User: I am looking at a patch on UPF0102 protein H7X92_10455, from Hyphomicrobiales, where helical residues, a few strand residues and a loop near the chain's end form one continuous surface. A nanobody is modelled covering it. These are the two chains.
Target: MKAERRKNYKSGVDAEAHAAQTLACNGYTILNRRYKTPAGEIDLVVSRGDELGFVEVKKRRSLEEAAWSITERQQRRIIDAASYWMQNFPDQGAQSITFDAVFVCPGQPPEHVVDAFRLF
Starting binder: QVQLQESGGGLVQAGGSLRLSCAASGSISSIFSRGWYRQAPGKEREFVATIIYGVLPQYADSVKGRFTISRDNAKNTVYLQMNSLKPEDTAVYYCAVTLRGGLPRIANIKYWGQGTQVTVSS

Predicted structure:
Amino acid sequence: MKAERRKNYKSGVDAEAHAAQTLACNGYTILNRRYKTPAGEIDLVVSRGDELGFVEVKKRRSLEEAAWSITERQQRRIIDAASYWMQNFPDQGAQSITFDAVFVCPGQPPEHVVDAFRLF
Amino acid sequence: QVQLQESGGGLVQAGGSLRLSCAASGSISSIFSRGWYRQAPGKEREFVATIIYGVLPQYADSVKGRFTISRDNAKNTVYLQMNSLKPEDTAVYYCAVTLRGGLPRIANIKYWGQGTQVTVSS
Repeated sequence: MKAERRKNYKSGVDAEAHAAQTLACNGYTILNRRYKTPAGEIDLVVSRGDELGFVEVKKRRSLEEAAWSITERQQRRIIDAASYWMQNFPDQGAQSITFDAVFVCPGQPPEHVVDAFRLF
Repeated sequence: QVQLQESGGGLVQAGGSLRLSCAASGSISSIFSRGWYRQAPGKEREFVATIIYGVLPQYADSVKGRFTISRDNAKNTVYLQMNSLKPEDTAVYYCAVTLRGGLPRIANIKYWGQGTQVTVSS
């Protein structure tokens, strides 16, 4: 048990890589990883067709860990960071812009939640 | 203070198009988002579309792909291009703004326009 848990938990640095790989396998293009802005870092920026997603990667210890909640302050920081990205990449005109989460839990496939929060 | 003036409403047949305009004046440097909300008779006012920081558009699911929000900063005006209109789009459309710190939810709207009627006949 401890050896298996160590192997499963050693991928802490790999959580973003697992999220990116899962998104790529589902047809997303990874535009950026760990994109730095004055408002903070965006874990992943992804696109698929006319979709543009700003993705936060969340690690969970188990499926029963509390559902993701995000404060208005954190939402505002994510929006500000996304706005900096949009200003730097104005040619990425998208019809659907979403704020997503990818949950990474040991022993489970990553779970991509589109529109993990809405601005409206 | 911010003043908002809508225009471009009217009567159109289903499948048709309209373009709404919202000109803003006054203390406009503090605006965080500019957007559109609508209210059908007997229903609650609902979100349609907004643009945040002038660069980040957001749309209600019911209008994605049919409506496009855009802006002209020189005229301090936002536009809502409404294509493929349906009778269900019939409503009074309100321009609305939030100021710095306010997400574009109805509870956070600081200033509303007077509204412009859009009627889509079948």
What does that surface offer?

Model: It is a mixed surface. The target's helical residues supply charge and polarity through E72, Q75, R76, D80 and S83, with greasy I79 and M86 among them. Its strand residues I97 and F99 are greasy too, as are L119 and F120 in the loop, next to the positive R118. The starting binder lays CDR2 over much of this: its Y53 hydrogen-bonds to the target's R76 and D80, while its L56 packs on I97 and F99. In CDR3, its R105 pairs with the target's E72. Binder numbers simply count along the chain. Every structure and every outcome discussed here is computed; nothing has been measured.

User: I will call the best design so far the template. Take L103T, in CDR3. Is that design a stronger binder than the template?

Model: No, L103T is predicted to be weaker, so the template stays. The binder's L103 lightly touches the target's Q75, I79 and L119, and T103 keeps only a light touch on L119. Nearby, the binder's R105 loses its salt bridge with the target's E72. Threonine is smaller and more polar than leucine, which probably costs greasy contact.

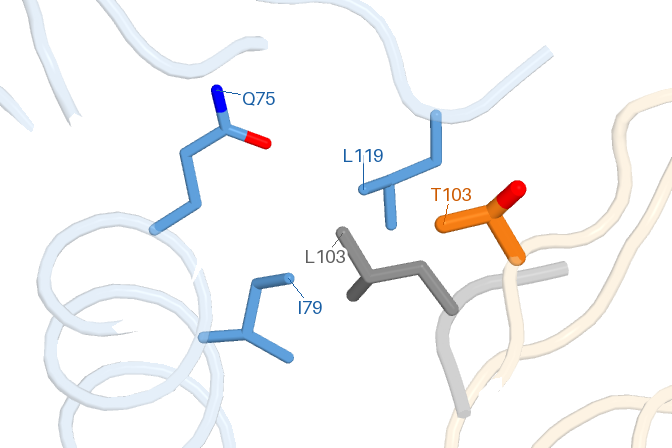
Close-up of L103T, with the old side chain gray, the new one orange and the target's Q75, I79 and L119 blue. Dashes in these pictures mark polar contacts in a single prediction; a bond that most other predictions lack is treated as absent in the text.

User: Does binding survive Y53F and Y59I, both in CDR2, intact?

Model: No, the pair is predicted to weaken it greatly, and the template is unchanged. The binder's Y53 hydrogen-bonds to the target's R76 and D80 and packs on D80 and S83, while Y59 only grazes Q95 and F120. The double variant gets no trustworthy modelled placement, so its new contacts can't be read. Losing the Y53 hydroxyl may matter, but this design can't separate the two substitutions.

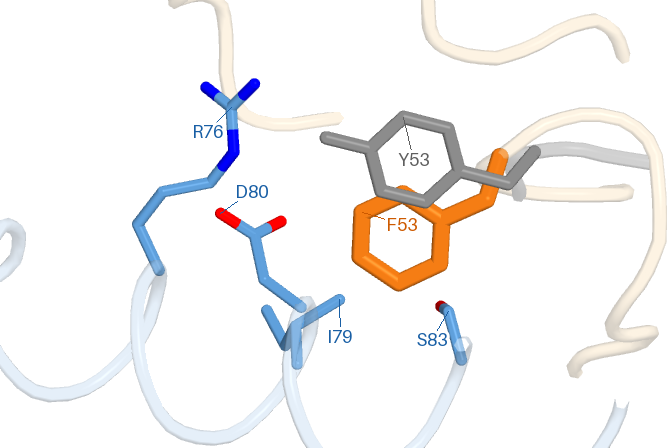
Close-up of Y53F, laid onto the earlier design's pose, with the target's R76, I79, D80 and S83.

User: Would R34M, in CDR1, be preferred over the template for engaging the target?

Model: Yes, R34M is predicted to bind better, and it becomes part of the template. Neither R34 nor M34 has a steady contact with the target, so any benefit must be indirect. Elsewhere, the binder's G102 gains a hydrogen bond from its backbone to the target's R76, and L103 now packs on R76. Against that, I52 loses L119 and R105 loses its salt bridge with E72. The contacts don't settle why the balance is favorable.

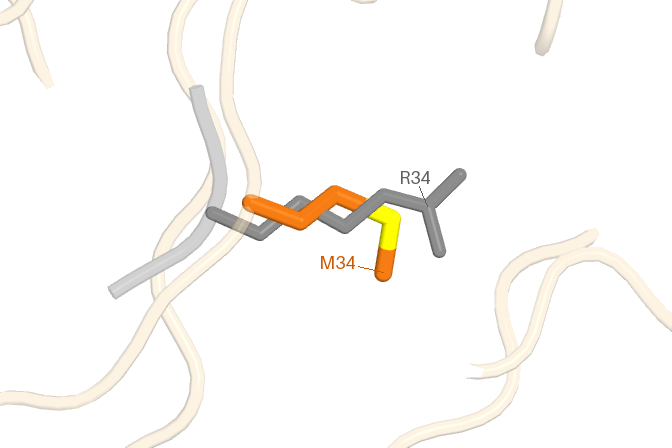
Close-up of R34M, where no target residue is close enough to be drawn.

User: With M34 in place, take L56F in CDR2 together with P104V in CDR3. Is that design expected to keep, gain or lose binding?

Model: It is likely to lose binding, by a large margin in the predictions, so the template stands. The binder's L56 packs on the target's M86, I97 and F99, and its P104 packs on L119 and F120. With both substitutions, the model finds no placement it can trust. Phenylalanine's bulk might be hard to fit, but either change, or both, could be responsible.

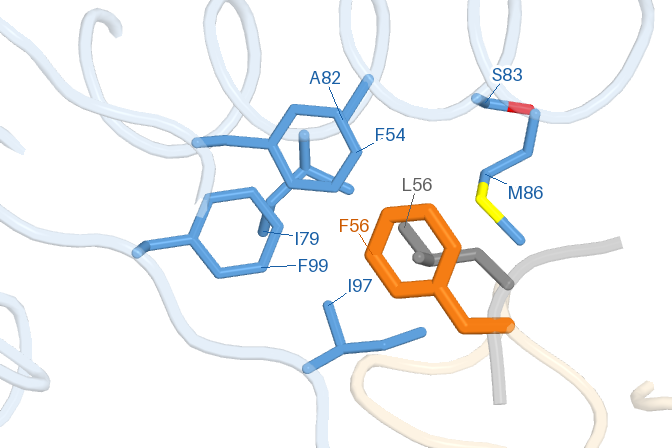
Close-up of L56F, with the target's F54, I79, A82, S83, M86, I97 and F99.

User: Is the G102Y design, changed in CDR3, a stronger binder than the template?

Model: No, G102Y is predicted to be far weaker, and it is not carried forward. The binder's G102 offers a backbone hydrogen bond to the target's R76; Y102 merely grazes that residue. The binder's Y53 also loses its hydrogen bond to R76, and its D61 ends up near the target's D115, a like charge. A large side chain probably doesn't suit this spot.

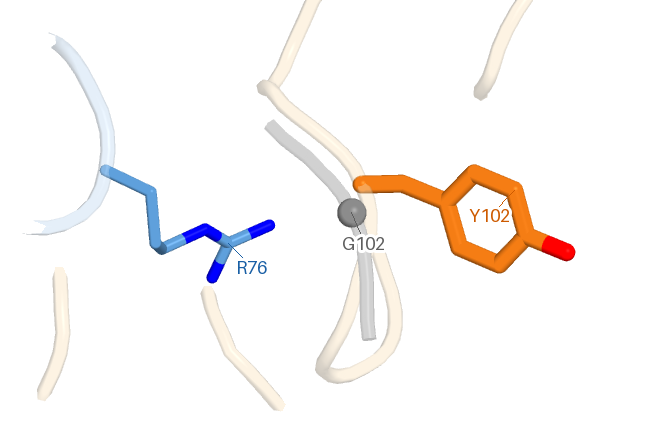
Close-up of G102Y, with the target's R76.

User: Does binding survive Q58F, in CDR2, intact?

Model: No, it is predicted to weaken, so Q58 stays in the template. The side chain of Q58 hydrogen-bonds to the backbone of the target's I97 and packs on F120. F58 packs on I97, F99 and F120 but has no such hydrogen bond. The added greasy contact apparently doesn't repay the lost polar one.

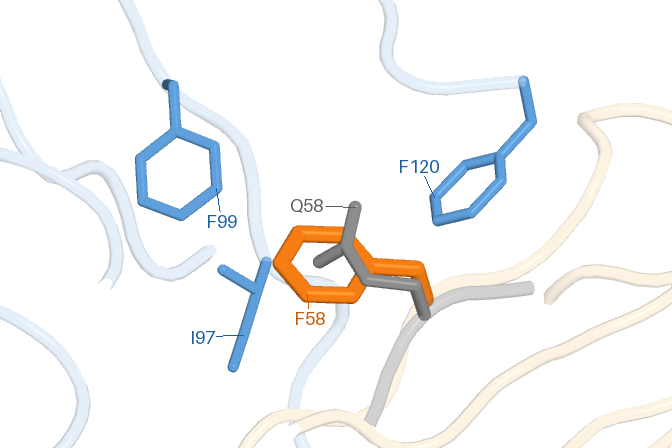
Close-up of Q58F, with the target's I97, F99 and F120.

User: Now Y53F by itself. Would it be preferred over the template?

Model: No, the template is predicted to bind far better than Y53F. The binder's Y53 hydrogen-bonds to the target's R76 and D80. F53 can't, and it packs instead on A82, S83, M86 and I97 as the whole modelled pose shifts. The binder's F32 loses R76 and its V55 loses S83. Removing one polar group next to charged residues is the likely cause.

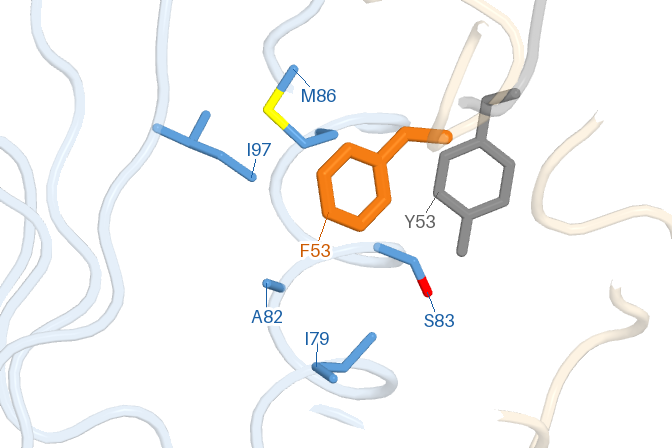
Close-up of Y53F, with the old binder laid onto the new pose and the target's I79, A82, S83, M86 and I97.

User: Back in CDR3, is L103Y expected to keep, gain or lose binding?

Model: It is likely to lose binding, with a large predicted drop, and the template keeps L103. In this template, L103 packs on the target's E72, Q75 and R76; Y103 packs only on E72. The binder's F32 also loses R76, and I52 trades I79 for L119. Tyrosine's greater size probably fits poorly here.

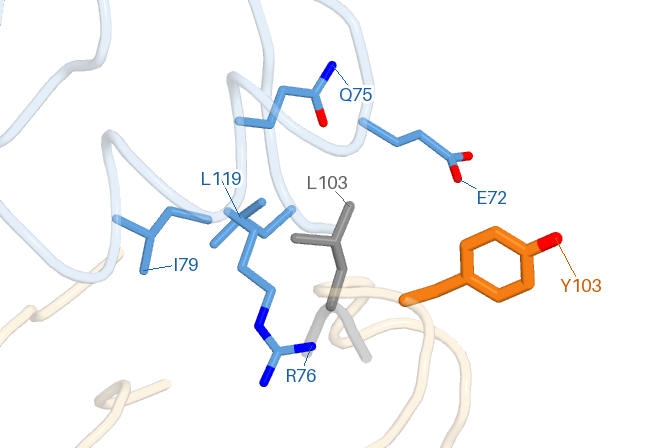
Close-up of L103Y, with the target's E72, Q75, R76, I79 and L119.

User: Is G102N a stronger binder than the template?

Model: No, G102N is predicted to be weaker, so G102 stays. N102 has no steady contact with the target, and the backbone hydrogen bond that G102 made to the target's R76 is gone. The binder's F32 and Y53 lose their contacts with R76 as well. Even a modest side chain seems to disturb this position.

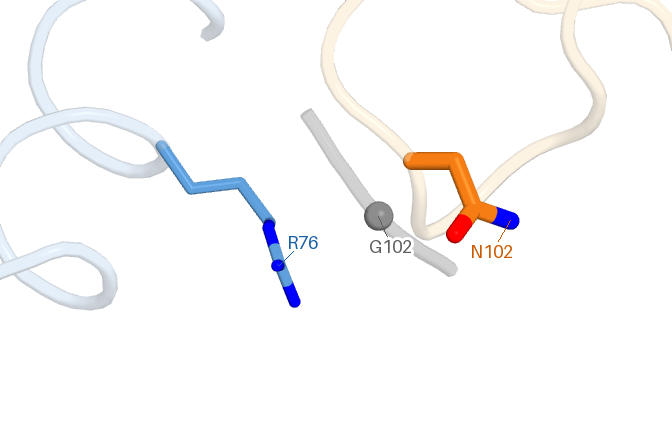
Close-up of G102N, with the target's R76.

User: Does binding survive R105Y, also in CDR3, intact?

Model: No, R105Y is predicted to weaken it greatly, and the template is unchanged. The binder's R105 hydrogen-bonds to the target's Q75 and to the backbone of R118 and L119, and it packs on L119. The tyrosine design has no reliable modelled pose to compare. Tyrosine lacks arginine's charge and length, so it probably can't replace that set of contacts.

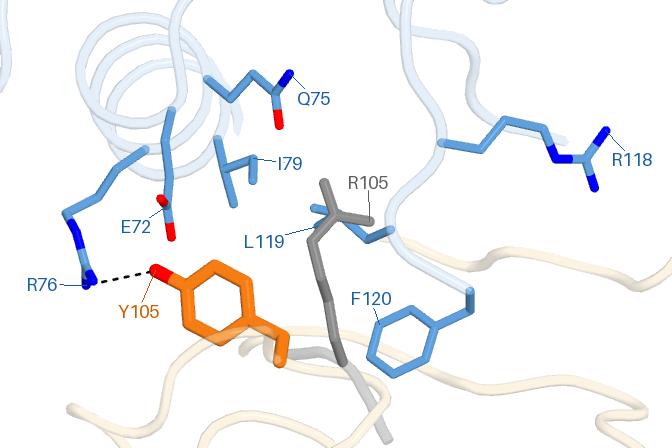
Close-up of R105Y, with the target's E72, Q75, R76, I79, R118, L119 and F120.

User: Would L103P be preferred over the template for engaging the target?

Model: No, the template is predicted to bind far better, and L103 remains. The leucine's packing on the target's E72, Q75 and R76 has no readable successor, because the L103P model doesn't settle into a dependable pose. Proline is smaller and more rigid, so it probably can't offer the same contact.

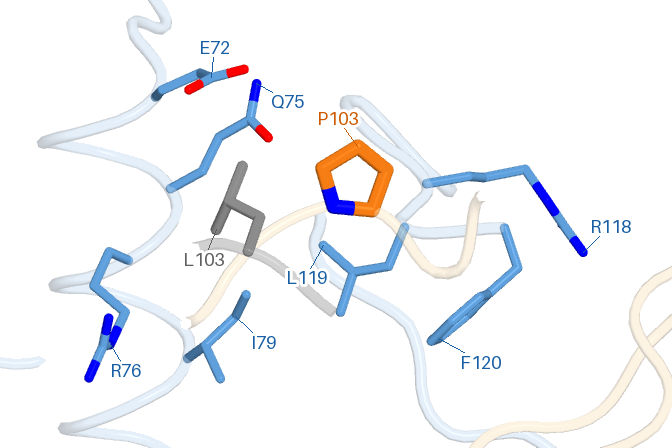
Close-up of L103P, laid onto the earlier design's pose, with the target's E72, Q75, R76, I79, R118, L119 and F120.

User: And L103Q: is it expected to keep, gain or lose binding?

Model: It is likely to lose binding, again with a large predicted drop, so the template stands. Q103 only brushes the target's E72, whereas L103 packs on E72, Q75 and R76. The binder's F32 moves from R76 to I79, and V55 loses Q87. Glutamine is about as long as leucine but polar, which suggests that greasy character matters here.

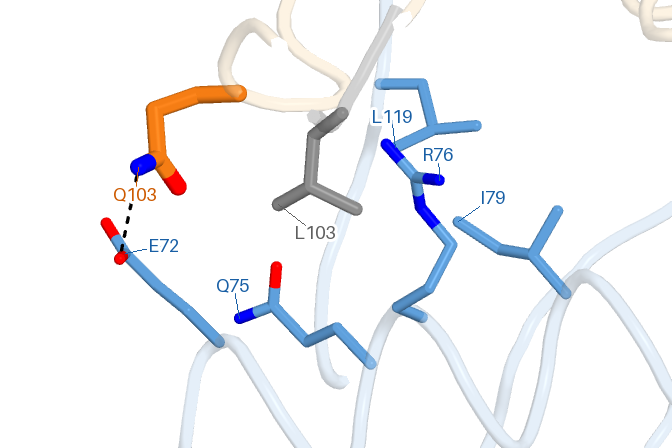
Close-up of L103Q, with the target's E72, Q75, R76, I79 and L119.

User: Is the design with Y53R in CDR2 and G102R in CDR3 a stronger binder than the template?

Model: No, the pair is predicted to be far weaker and isn't kept. R53 forms a salt bridge with the target's D80 and packs on S83, but the hydrogen bond to R76 is lost. R102 just touches E72, and G102's backbone bond to R76 disappears. Two added positive charges near the target's R76 may be unfavorable, though the blame can't be divided between them.

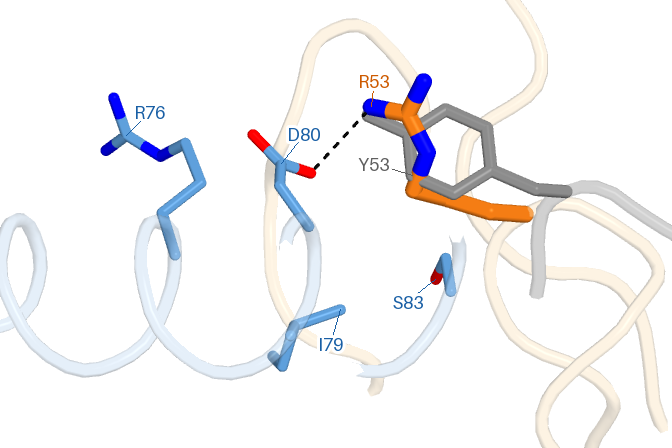
Close-up of Y53R, with the target's R76, I79, D80 and S83.

User: Does binding survive T50Y, in CDR2, intact?

Model: No, T50Y is predicted to weaken it greatly, so T50 stays. The binder's T50 packs on the target's F120, while Y50 has no steady contact. The binder's L56 also moves, losing F99 and picking up I79, A82 and S83. The small threonine probably fits where a bulky ring doesn't.

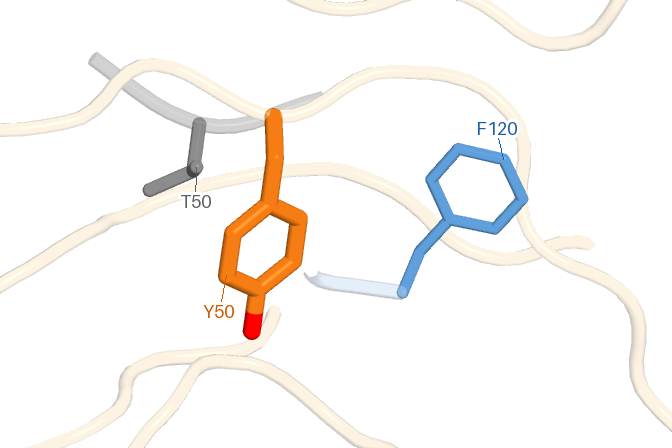
Close-up of T50Y, with the target's F120.

User: Would Y53N in CDR2, combined with R100K in CDR3, be preferred over the template?

Model: Yes, the pair is predicted to bind better, and both substitutions enter the template. N53 hydrogen-bonds to the target's D80 and S83 and packs on S83, giving up Y53's bond to R76. R100 and K100 alike only skim R76. A small polar side chain seems to suit the D80 and S83 side of the helix, but the gain belongs to the pair, since neither substitution is tested alone.

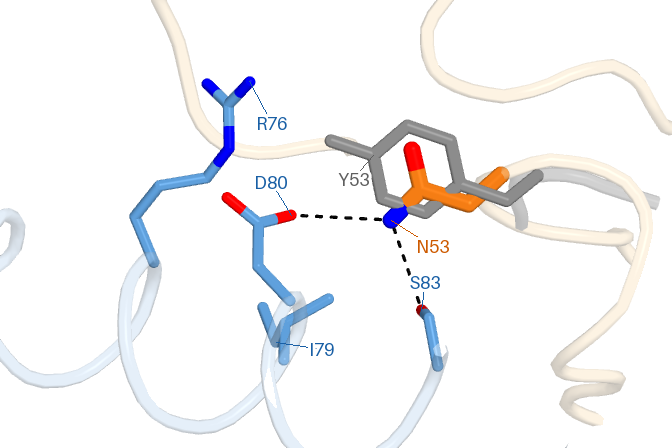
Close-up of Y53N, with the target's R76, I79, D80 and S83.

User: With N53 and K100 now in place, is L56I in CDR2 expected to keep, gain or lose binding?

Model: It is likely to keep it: L56I is predicted to be about equal, so the template retains L56. The leucine packs on the target's M86, I97 and F99; I56 packs on A82, S83, I97 and F99. The binder's I52 loses I79. The two side chains are similar in size and greasiness, which fits the even result.

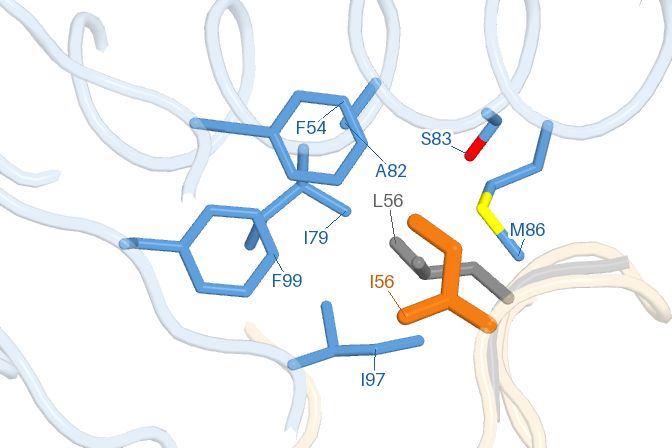
Close-up of L56I, with the target's F54, I79, A82, S83, M86, I97 and F99.

User: Is the design with N53D and L56F, both in CDR2, a stronger binder than the template?

Model: No, it is predicted to be far weaker, and the template is unchanged. D53 keeps a hydrogen bond to the target's S83 but loses the one to D80, whose negative charge it shares. F56 packs on M86, Q92 and I97, no longer on F99. The modelled pose shifts, and V55 loses S83. Charge repulsion and extra bulk are both plausible reasons, and this design can't separate them.

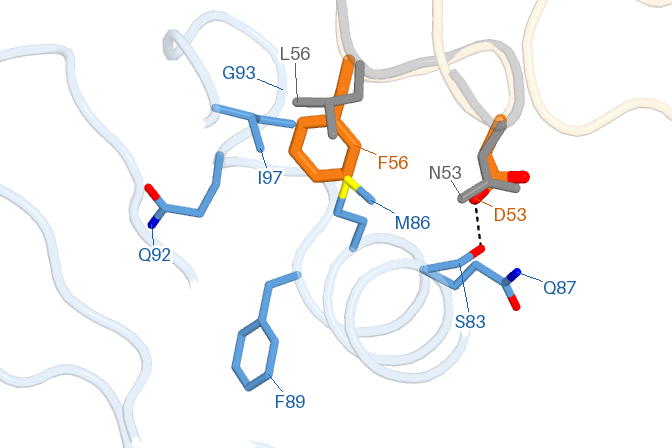
Close-up of L56F and N53D, with the old binder laid onto the new pose and the target's S83, M86, Q87, F89, Q92, G93 and I97.

User: Does binding survive F32Y, in CDR1, intact?

Model: Yes, and it is predicted to improve, so Y32 joins the template. The binder's F32 packs on the target's R76. Y32 instead hydrogen-bonds to D80 and packs on it. The added hydroxyl gives the ring a polar partner, which probably explains the gain.

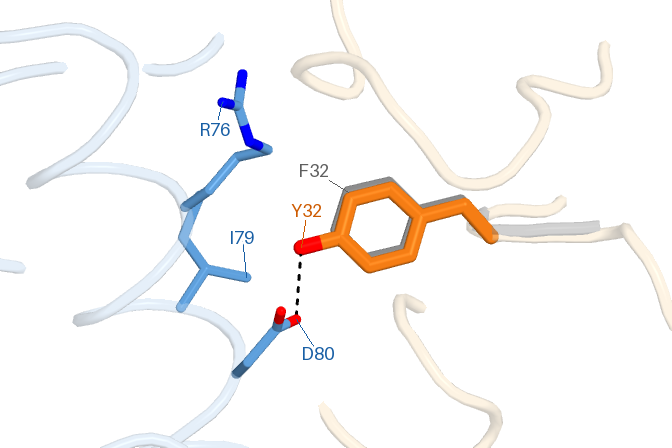
Close-up of F32Y, with the target's R76, I79 and D80.

User: Which design is best overall, then?

Model: The one carrying F32Y, R34M, Y53N and R100K. It is predicted to bind far better than the starting design, with a confidently modelled interface, though whether it really binds is unknown.
Best design: QVQLQESGGGLVQAGGSLRLSCAASGSISSIYSMGWYRQAPGKEREFVATIINGVLPQYADSVKGRFTISRDNAKNTVYLQMNSLKPEDTAVYYCAVTLKGGLPRIANIKYWGQGTQVTVSS

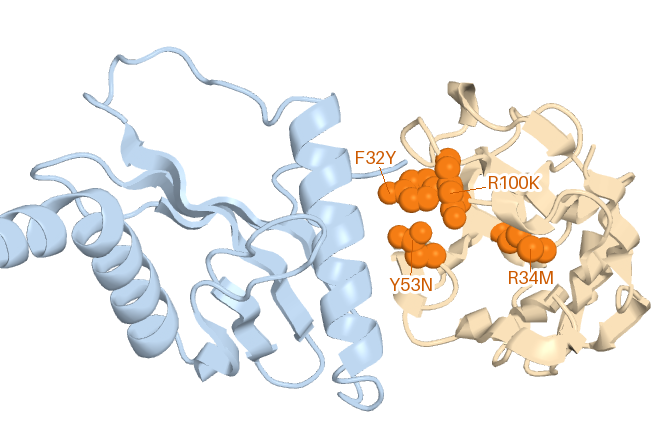
The whole final complex, with the target pale blue, the binder pale orange and the side chains that differ from the start shown as orange spheres.

User: So what does this target want from a binder?

Model: The predictions favor small or aromatic polar groups facing the target's D80 and S83. Binder position 32 does better as tyrosine than as phenylalanine. Position 53 needs a polar side chain: phenylalanine alone fares far worse, and asparagine is in the best design, though it arrived with R100K. Arginine and aspartate at 53 appear only in poor pairs, so their own effects remain uncertain.

In CDR3, the predictions favor leucine at 103, against the target's E72, Q75 and R76; threonine, tyrosine, proline and glutamine all do worse. Keep glycine at 102, since asparagine and tyrosine both lose its backbone bond to R76 and weaken predicted binding. Keep arginine at 105, where a long, charged side chain reaches Q75 and the backbone of the loop.

Over the target's strand residues, position 56 wants a greasy side chain of moderate size. Leucine and isoleucine are predicted to be equivalent, while phenylalanine fails in both pairs that include it, never tested alone. Glutamine at 58 should stay for its bond to the backbone of I97, and threonine at 50 should stay small beside F120.

What to avoid, then, is bulk at 50 and 102, lost polarity at 53 and 58, and anything but leucine at 103. Methionine at 34 is also favored, but the contacts don't say why, so it is a result to keep rather than a rule to generalize.